# Reshaping a minibinder against a Paenibacillus DUF5071 protein

The target is a DUF5071 domain-containing protein from Paenibacillus.

Target sequence: MGNLPLSKMDYESIKKLKQLNKNDLLDLIEGLSIYLKDRNFPIFEDVVELLLNFNKELIPFINRIFEGEESDWKLNVLEYLLPQFPIGVLIELEVSLIKIVETPTTLDRELEVDIAAKEVLKKIQA

Starting binder sequence: MDEADIYTFRFRLRGKPPRALRLNVTDIDQIRRSMAEFTAGFTPRERERFYRHFRRDFRRDFPEVLAELE

Every structure and binding outcome here is a computed prediction, not a laboratory measurement.

## The first strand and the loop beyond it

Round 1 makes the replacement R10W, for a large predicted loss against the parent, meaning the best design so far (here, the starting one). Arg10, on the binder's first strand, forms a salt bridge with target Glu45, hydrogen-bonds to the backbone of target Arg39 and Phe41, and lies against target Phe44. With tryptophan, the binder cannot be placed reliably. A rigid, neutral ring probably cannot reproduce arginine's mix of reach, charge and hydrogen bonding.

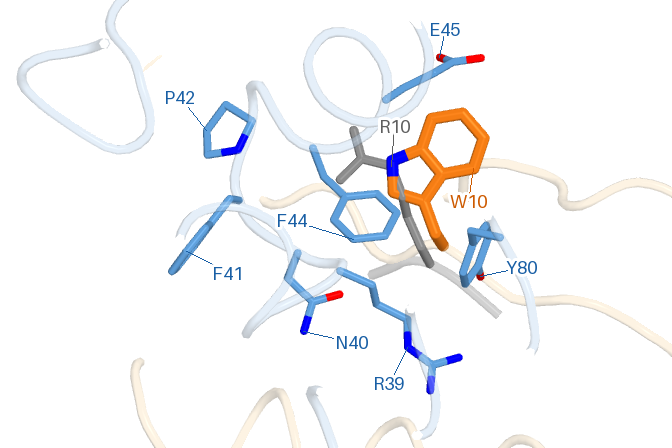
R10W beside target Arg39, Phe41, Phe44 and Glu45, with the old side chain gray, the new one orange and target residues blue. In every panel, a dashed line is a polar contact in that particular model; the discussion ignores those that don't recur across predictions.

In round 2, P18I+R45A also brings a large predicted loss. The binder's loop residue Pro18 rests on target Tyr80, while Arg45, in its second helix, pairs with target Glu112. The variant has no dependable binding position. Removing proline may loosen the loop, and alanine cannot form a salt bridge, but the two effects are not separable.

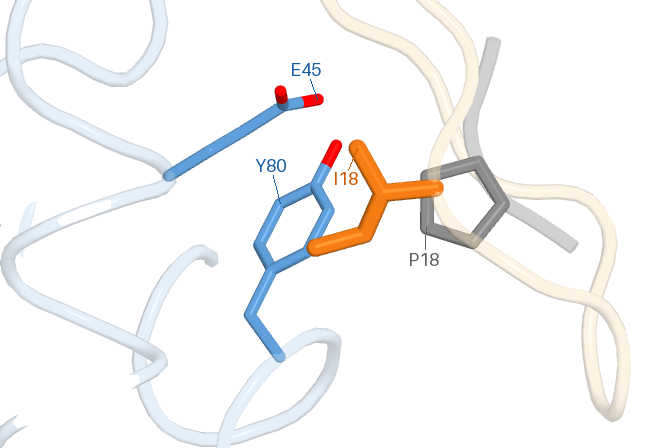
P18I with target Glu45 and Tyr80.

A large predicted loss follows F9M+F11G in round 3. Both strand phenylalanines only graze the target, Phe9 at its Asn40 and Phe11 at its Arg39 and Tyr80, so their contacts do not explain why the modelled complex becomes uncertain. The damage may be internal, since glycine tends to destabilize strands.

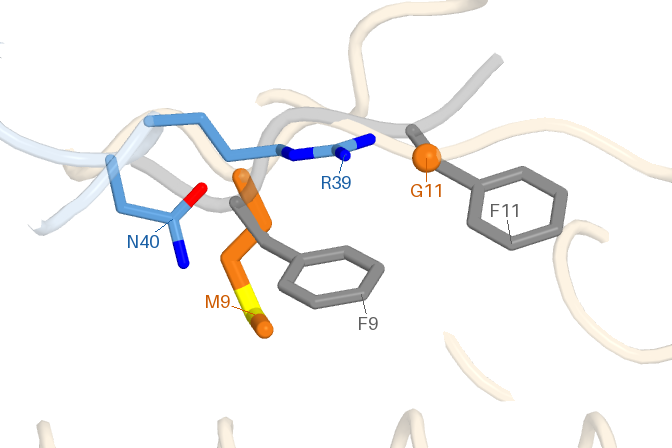
F9M+F11G near target Arg39 and Asn40.

## The arginines around target Glu112 and Asp72

Round 4 tries T8N+R45H+R56Y, and the result is a predicted loss. Binder His45 gives up the salt bridge to target Glu112. Binder Tyr56 lies against target Asp72, Leu107 and Leu111, but lacks arginine's charge pairing with Asp72, and binder Asn8 stays as marginal as threonine. New contacts elsewhere, including a salt bridge from binder Asp57 to target Arg39, apparently do not compensate.

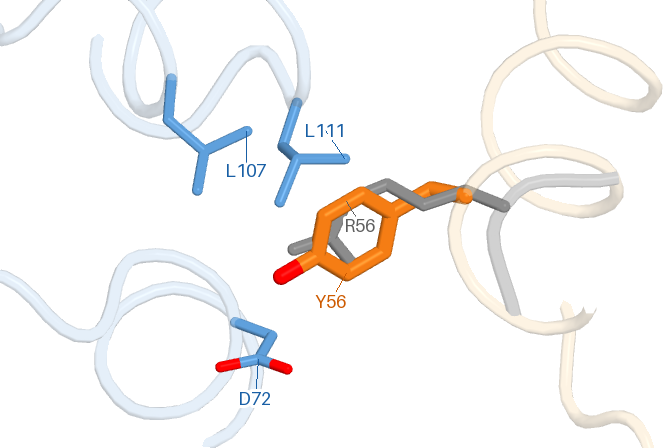
R56Y with target Asp72, Leu107 and Leu111.

R14K+R56P, in round 5, gives a large predicted loss. In the parent, the loop's Arg14 pairs with target Glu112 and Arg56 with target Asp72; the variant cannot be positioned with confidence. Proline is a natural suspect, because it removes a charge and interrupts a helix's backbone hydrogen bonding, though the lysine may contribute.

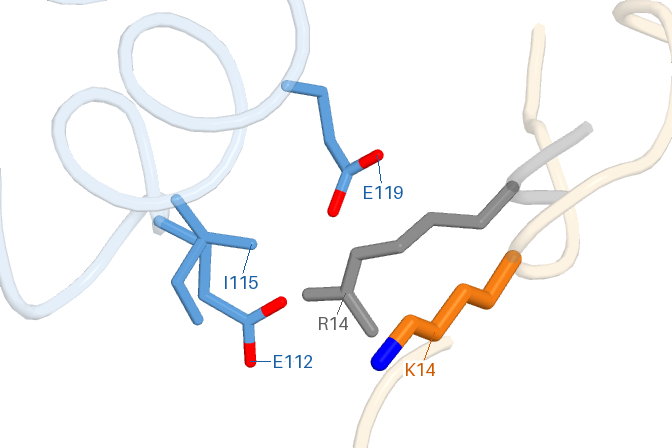
R14K near target Glu112, Ile115 and Glu119.

Round 6 combines T8Q+R14K for a predicted loss. Binder Gln8 merely brushes target Asn40 and Pro42. Binder Lys14 loses the salt bridge to target Glu112 and most of the contact with target Ile115. Although glutamine's part is not isolated, this suggests that charge alone is insufficient at position 14: lysine is shorter than arginine and lacks its broad hydrogen-bonding tip.

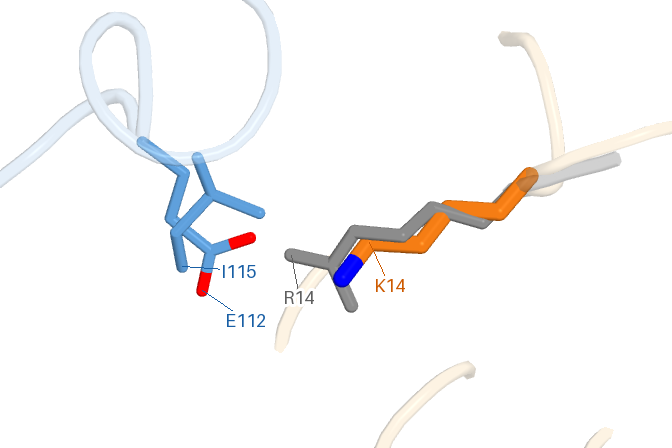
R14K with target Glu112 and Ile115.

With Y7L+R49E+R52K, round 7 shows a large predicted loss. The parent's Tyr7 hydrogen-bonds to target Asn40, its Arg49 bridges target Glu79 and Glu112, and its Arg52 engages target Glu112 and the Glu110 backbone. No trustworthy arrangement emerges for the variant. Leucine has no hydroxyl, and glutamate at 49 would face acids, so repulsion is a plausible part of the cause.

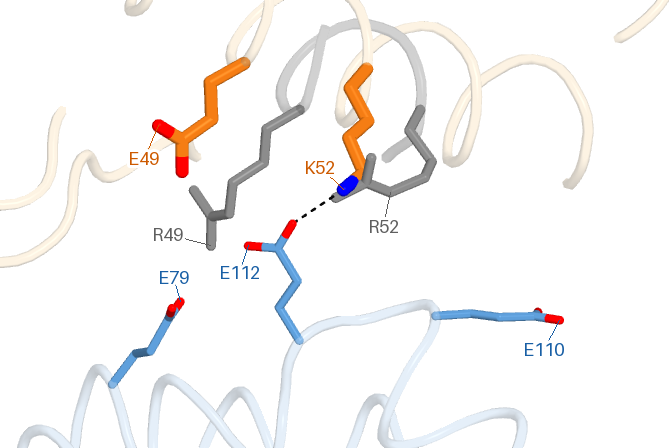
R49E+R52K with target Glu79, Glu110 and Glu112.

Round 8, F9Y+R45N+R49D, is another large predicted loss. Binder Phe9 has little target contact to give up, but Arg45 and Arg49 both pair with target Glu112, and the variant's placement is unresolved. Exchanging these arginines for an amide and an acid probably spoils the helix's electrostatic match to the target.

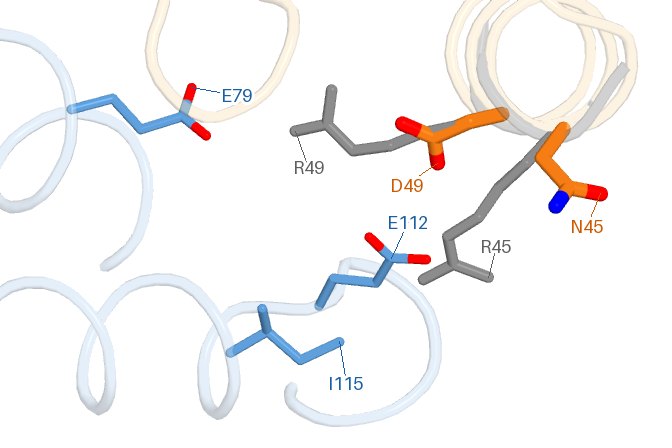
R45N+R49D laid onto the parent's pose, near target Glu79, Glu112 and Ile115.

The predicted loss is again large for F9Y+R14D+H53N in round 9. The parent's Arg14 pairs with target Glu112 and its His53 leans on target Leu111, whereas the variant finds no convincing fit. Aspartate at 14 would turn attraction into repulsion. However, F9Y occurs in both this round and the previous one and is never tested alone, so it cannot be cleared.

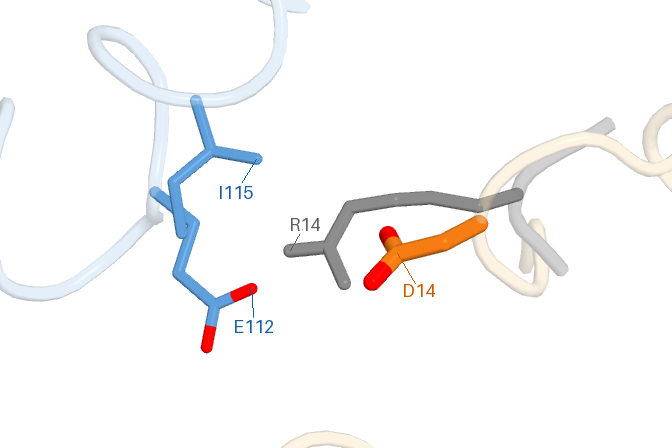
R14D beside target Glu112 and Ile115.

Round 10 introduces R10F+R52E+R56E and incurs a large predicted loss. These binder arginines form salt bridges with target Glu45, Glu112 and Asp72 respectively, and without them no reliable complex is modelled. The strand loses polar interactions just as the helix gains charges likely to repel its partners.

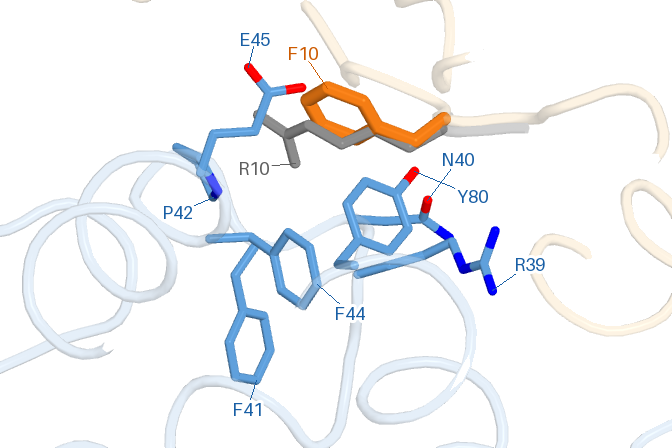
R10F laid onto the parent's pose, among target Arg39, Phe41, Phe44 and Glu45.

## The loop and helix around target Glu79 and Leu111

R12W alone produces a large predicted loss in round 11. Binder Arg12, in the loop after the first strand, lies along target Glu79 and hydrogen-bonds to its backbone. With tryptophan the binding geometry becomes uncertain, perhaps because the wide ring cannot fit where a slender, flexible chain does.

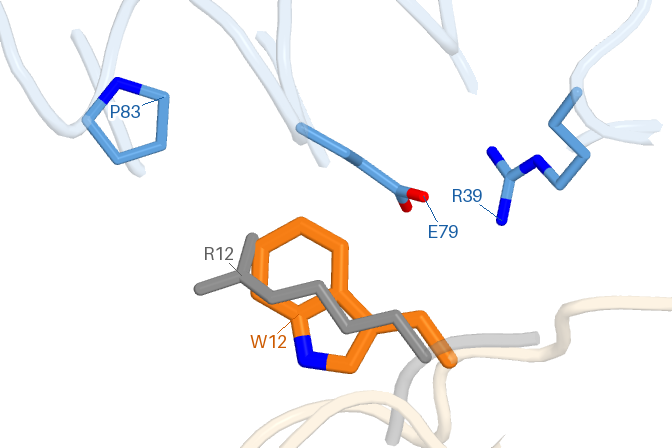
R12W with target Arg39, Glu79 and Pro83.

In round 12, R49Q+H53M+D57G leaves predicted binding essentially unchanged, and the parent is kept. Binder Gln49 trades salt bridges for a hydrogen bond to the backbone of target Leu111 and contact with target Glu112. Binder Met53 still meets Leu111, while Gly57 loses the hydrogen bond to target Asn40 but also removes a negative charge near target Asp72. Elsewhere, binder Arg52 loses its salt bridge. These effects may cancel; at least in this company, position 49 tolerates a neutral side chain.

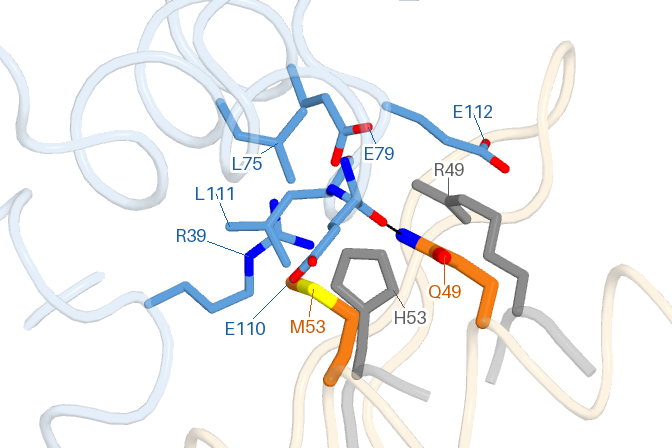
R49Q+H53M near target Glu79, Leu111 and Glu112.

Round 13 makes R14E+P18V+H53Q, with a large predicted loss. The replaced residues contact target Glu112, Tyr80 and Leu111 respectively, and the new ones cannot be located reliably. As in round 9, an acid at binder position 14 would face an acidic surface, but again it has companions that may share the blame.

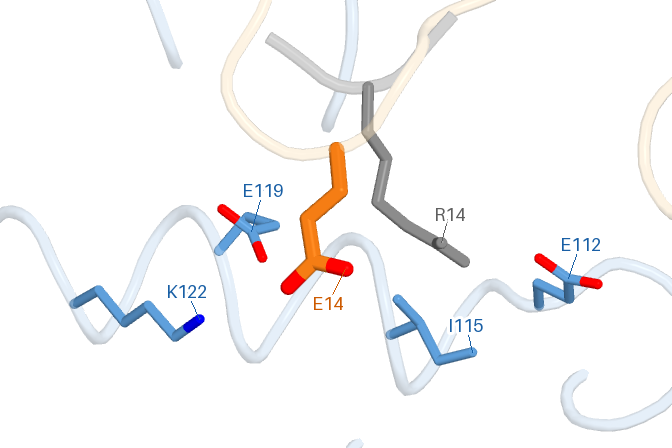
R14E with target Glu112, Ile115, Glu119 and Lys122.

A large predicted loss also comes from R12D in round 14. Binder Arg12's contact with target Glu79 gives way to an ill-defined complex. Aspartate offers little nonpolar surface and would put a negative charge beside that glutamate, a likely reason for the result.

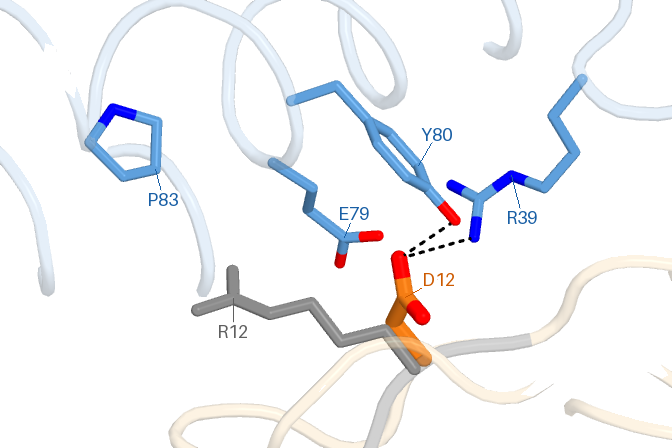
R12D near target Arg39, Glu79, Tyr80 and Pro83.

## The surfaces at target Pro42 and Tyr80

Round 15 makes T8I and yields a predicted gain, so this variant becomes the parent. Threonine on the binder's first strand only skims target Asn40, whereas isoleucine settles against target Pro42. Both are beta-branched and suit a strand, but isoleucine offers more hydrocarbon to the proline ring. That probably explains the benefit, and fits the faint contact made by polar asparagine and glutamine here.

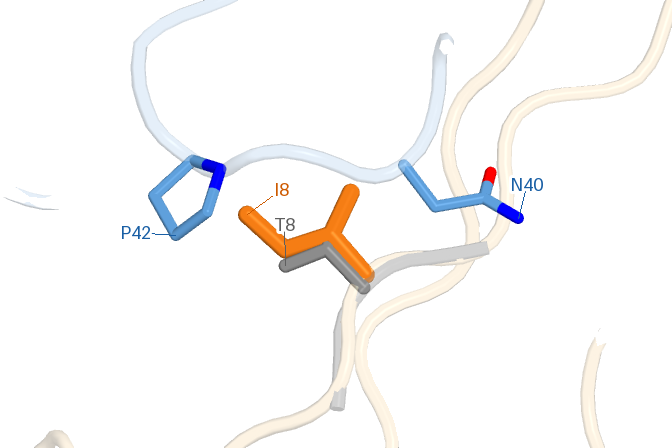
T8I with target Asn40 and Pro42.

R12V+H53R adds a predicted gain in round 16 and is carried forward with Ile8. Binder Val12 touches target Tyr80 as well as Glu79, where the parent's arginine rests only on Glu79. Binder Arg53 keeps histidine's contact with target Leu111, adding a hydrogen bond to its backbone and a salt bridge to target Glu112, while binder Arg52 releases the backbone of target Glu110. Either replacement, or both, could be responsible.

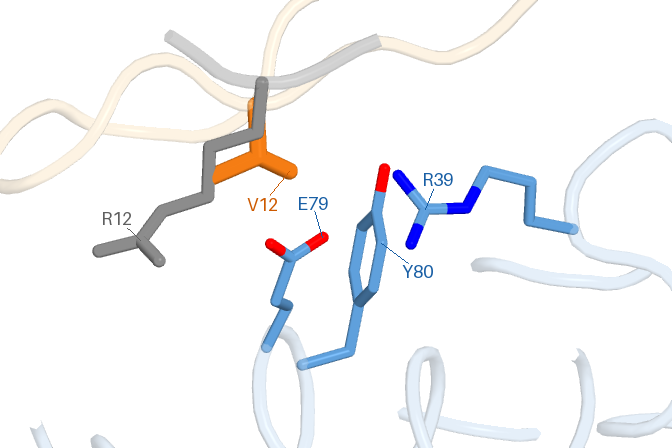
R12V beside target Arg39, Glu79 and Tyr80.

In round 17, E3P+F11L+Q30S gives a predicted gain and becomes the parent. Pro3, in the binder's opening loop, picks up a faint contact with target Met9. Binder Leu11 grazes target Arg39 and Tyr80 as phenylalanine does, and position 30, in the binder's first helix, has no lasting target contact before or after. The contacts do not explain this gain.

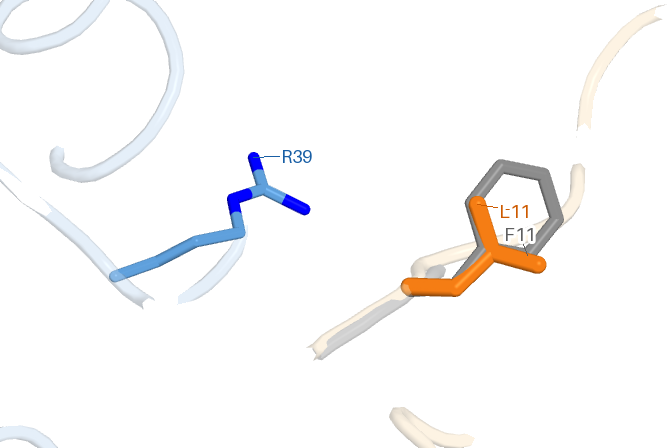
F11L with target Arg39.

## The positions facing target Glu79

Round 18 tests R49E by itself, and the predicted loss is large. The parent's Arg49 pairs with target Glu112; in the variant, the binder sits differently and its Glu49 lies near the like charge of target Glu79. This isolates a replacement from round 7. Since glutamine is tolerated in round 12, adding negative charge probably matters more than removing positive charge.

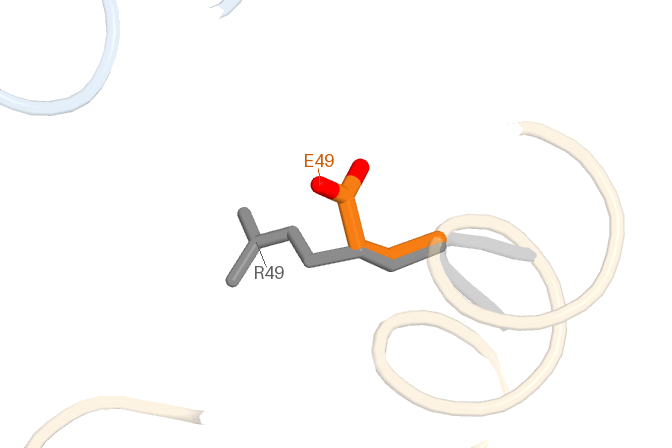
R49E, with the parent laid onto the variant's pose and no target residue near enough to draw.

A4I+V12H leads to a predicted loss in round 19. Binder position 4 only brushes target Met9 with either side chain. Binder His12 keeps valine's contact with target Glu79 but loses target Tyr80, making it the likelier cause, although neither replacement is tested alone.

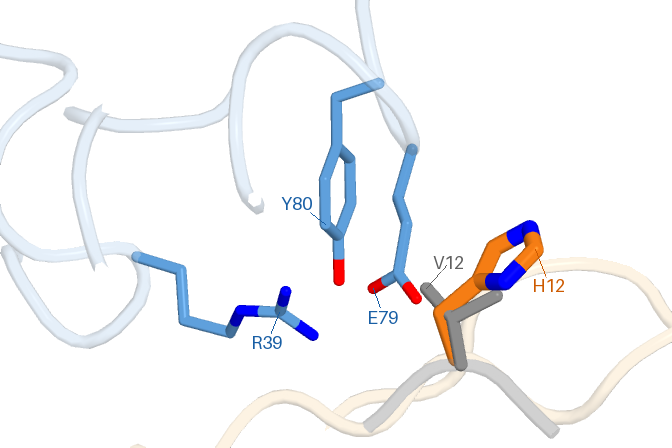
V12H near target Arg39, Glu79 and Tyr80.

## The whole interface

The best design is the parent from round 17, carrying E3P+T8I+F11L+R12V+Q30S+H53R. It shows a large predicted gain over the start, and its interface is modelled with confidence.

Final binder sequence: MDPADIYIFRLVLRGKPPRALRLNVTDIDSIRRSMAEFTAGFTPRERERFYRRFRRDFRRDFPEVLAELE

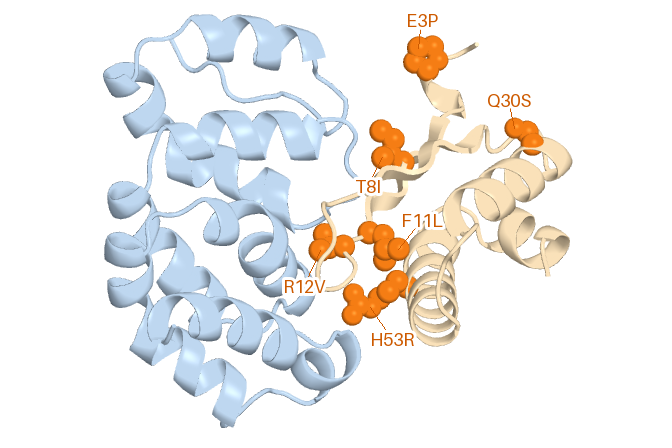
The final complex, with the target pale blue, the binder pale orange and side chains that differ from the start as orange spheres.

The predictions favor a binder whose first strand follows the target's loop from Arg39 to Pro42. Binder Arg10 is central, hydrogen-bonding to that backbone and pairing with target Glu45. Beside it, binder Tyr7 hydrogen-bonds to target Asn40, and a nonpolar isoleucine at 8 covers target Pro42. In the binder's following loop, compact Val12 and Pro18 meet target Tyr80, while Arg14 now pairs with target Glu119.

On the binder's second helix, the predictions favor positive charge. Arg49 and Arg52 pair with target Glu112 and Arg56 with target Asp72. Binder Arg53 holds target Leu111 through packing and a hydrogen bond to its backbone, though its salt bridge does not persist in the final model. Binder Asp57 is an acidic exception, hydrogen-bonding to target Asn40.

The clearest things to avoid, each a large predicted loss alone, are tryptophan at binder position 10 or 12, aspartate at 12 and glutamate at 49. Combined replacements also argue, less directly, against acids at 14, 52 and 56, lysine at 14, glycine in the first strand and proline in the second helix. Overall, the models prefer arginines facing the target's acids and modest nonpolar side chains against its Pro42 and Tyr80.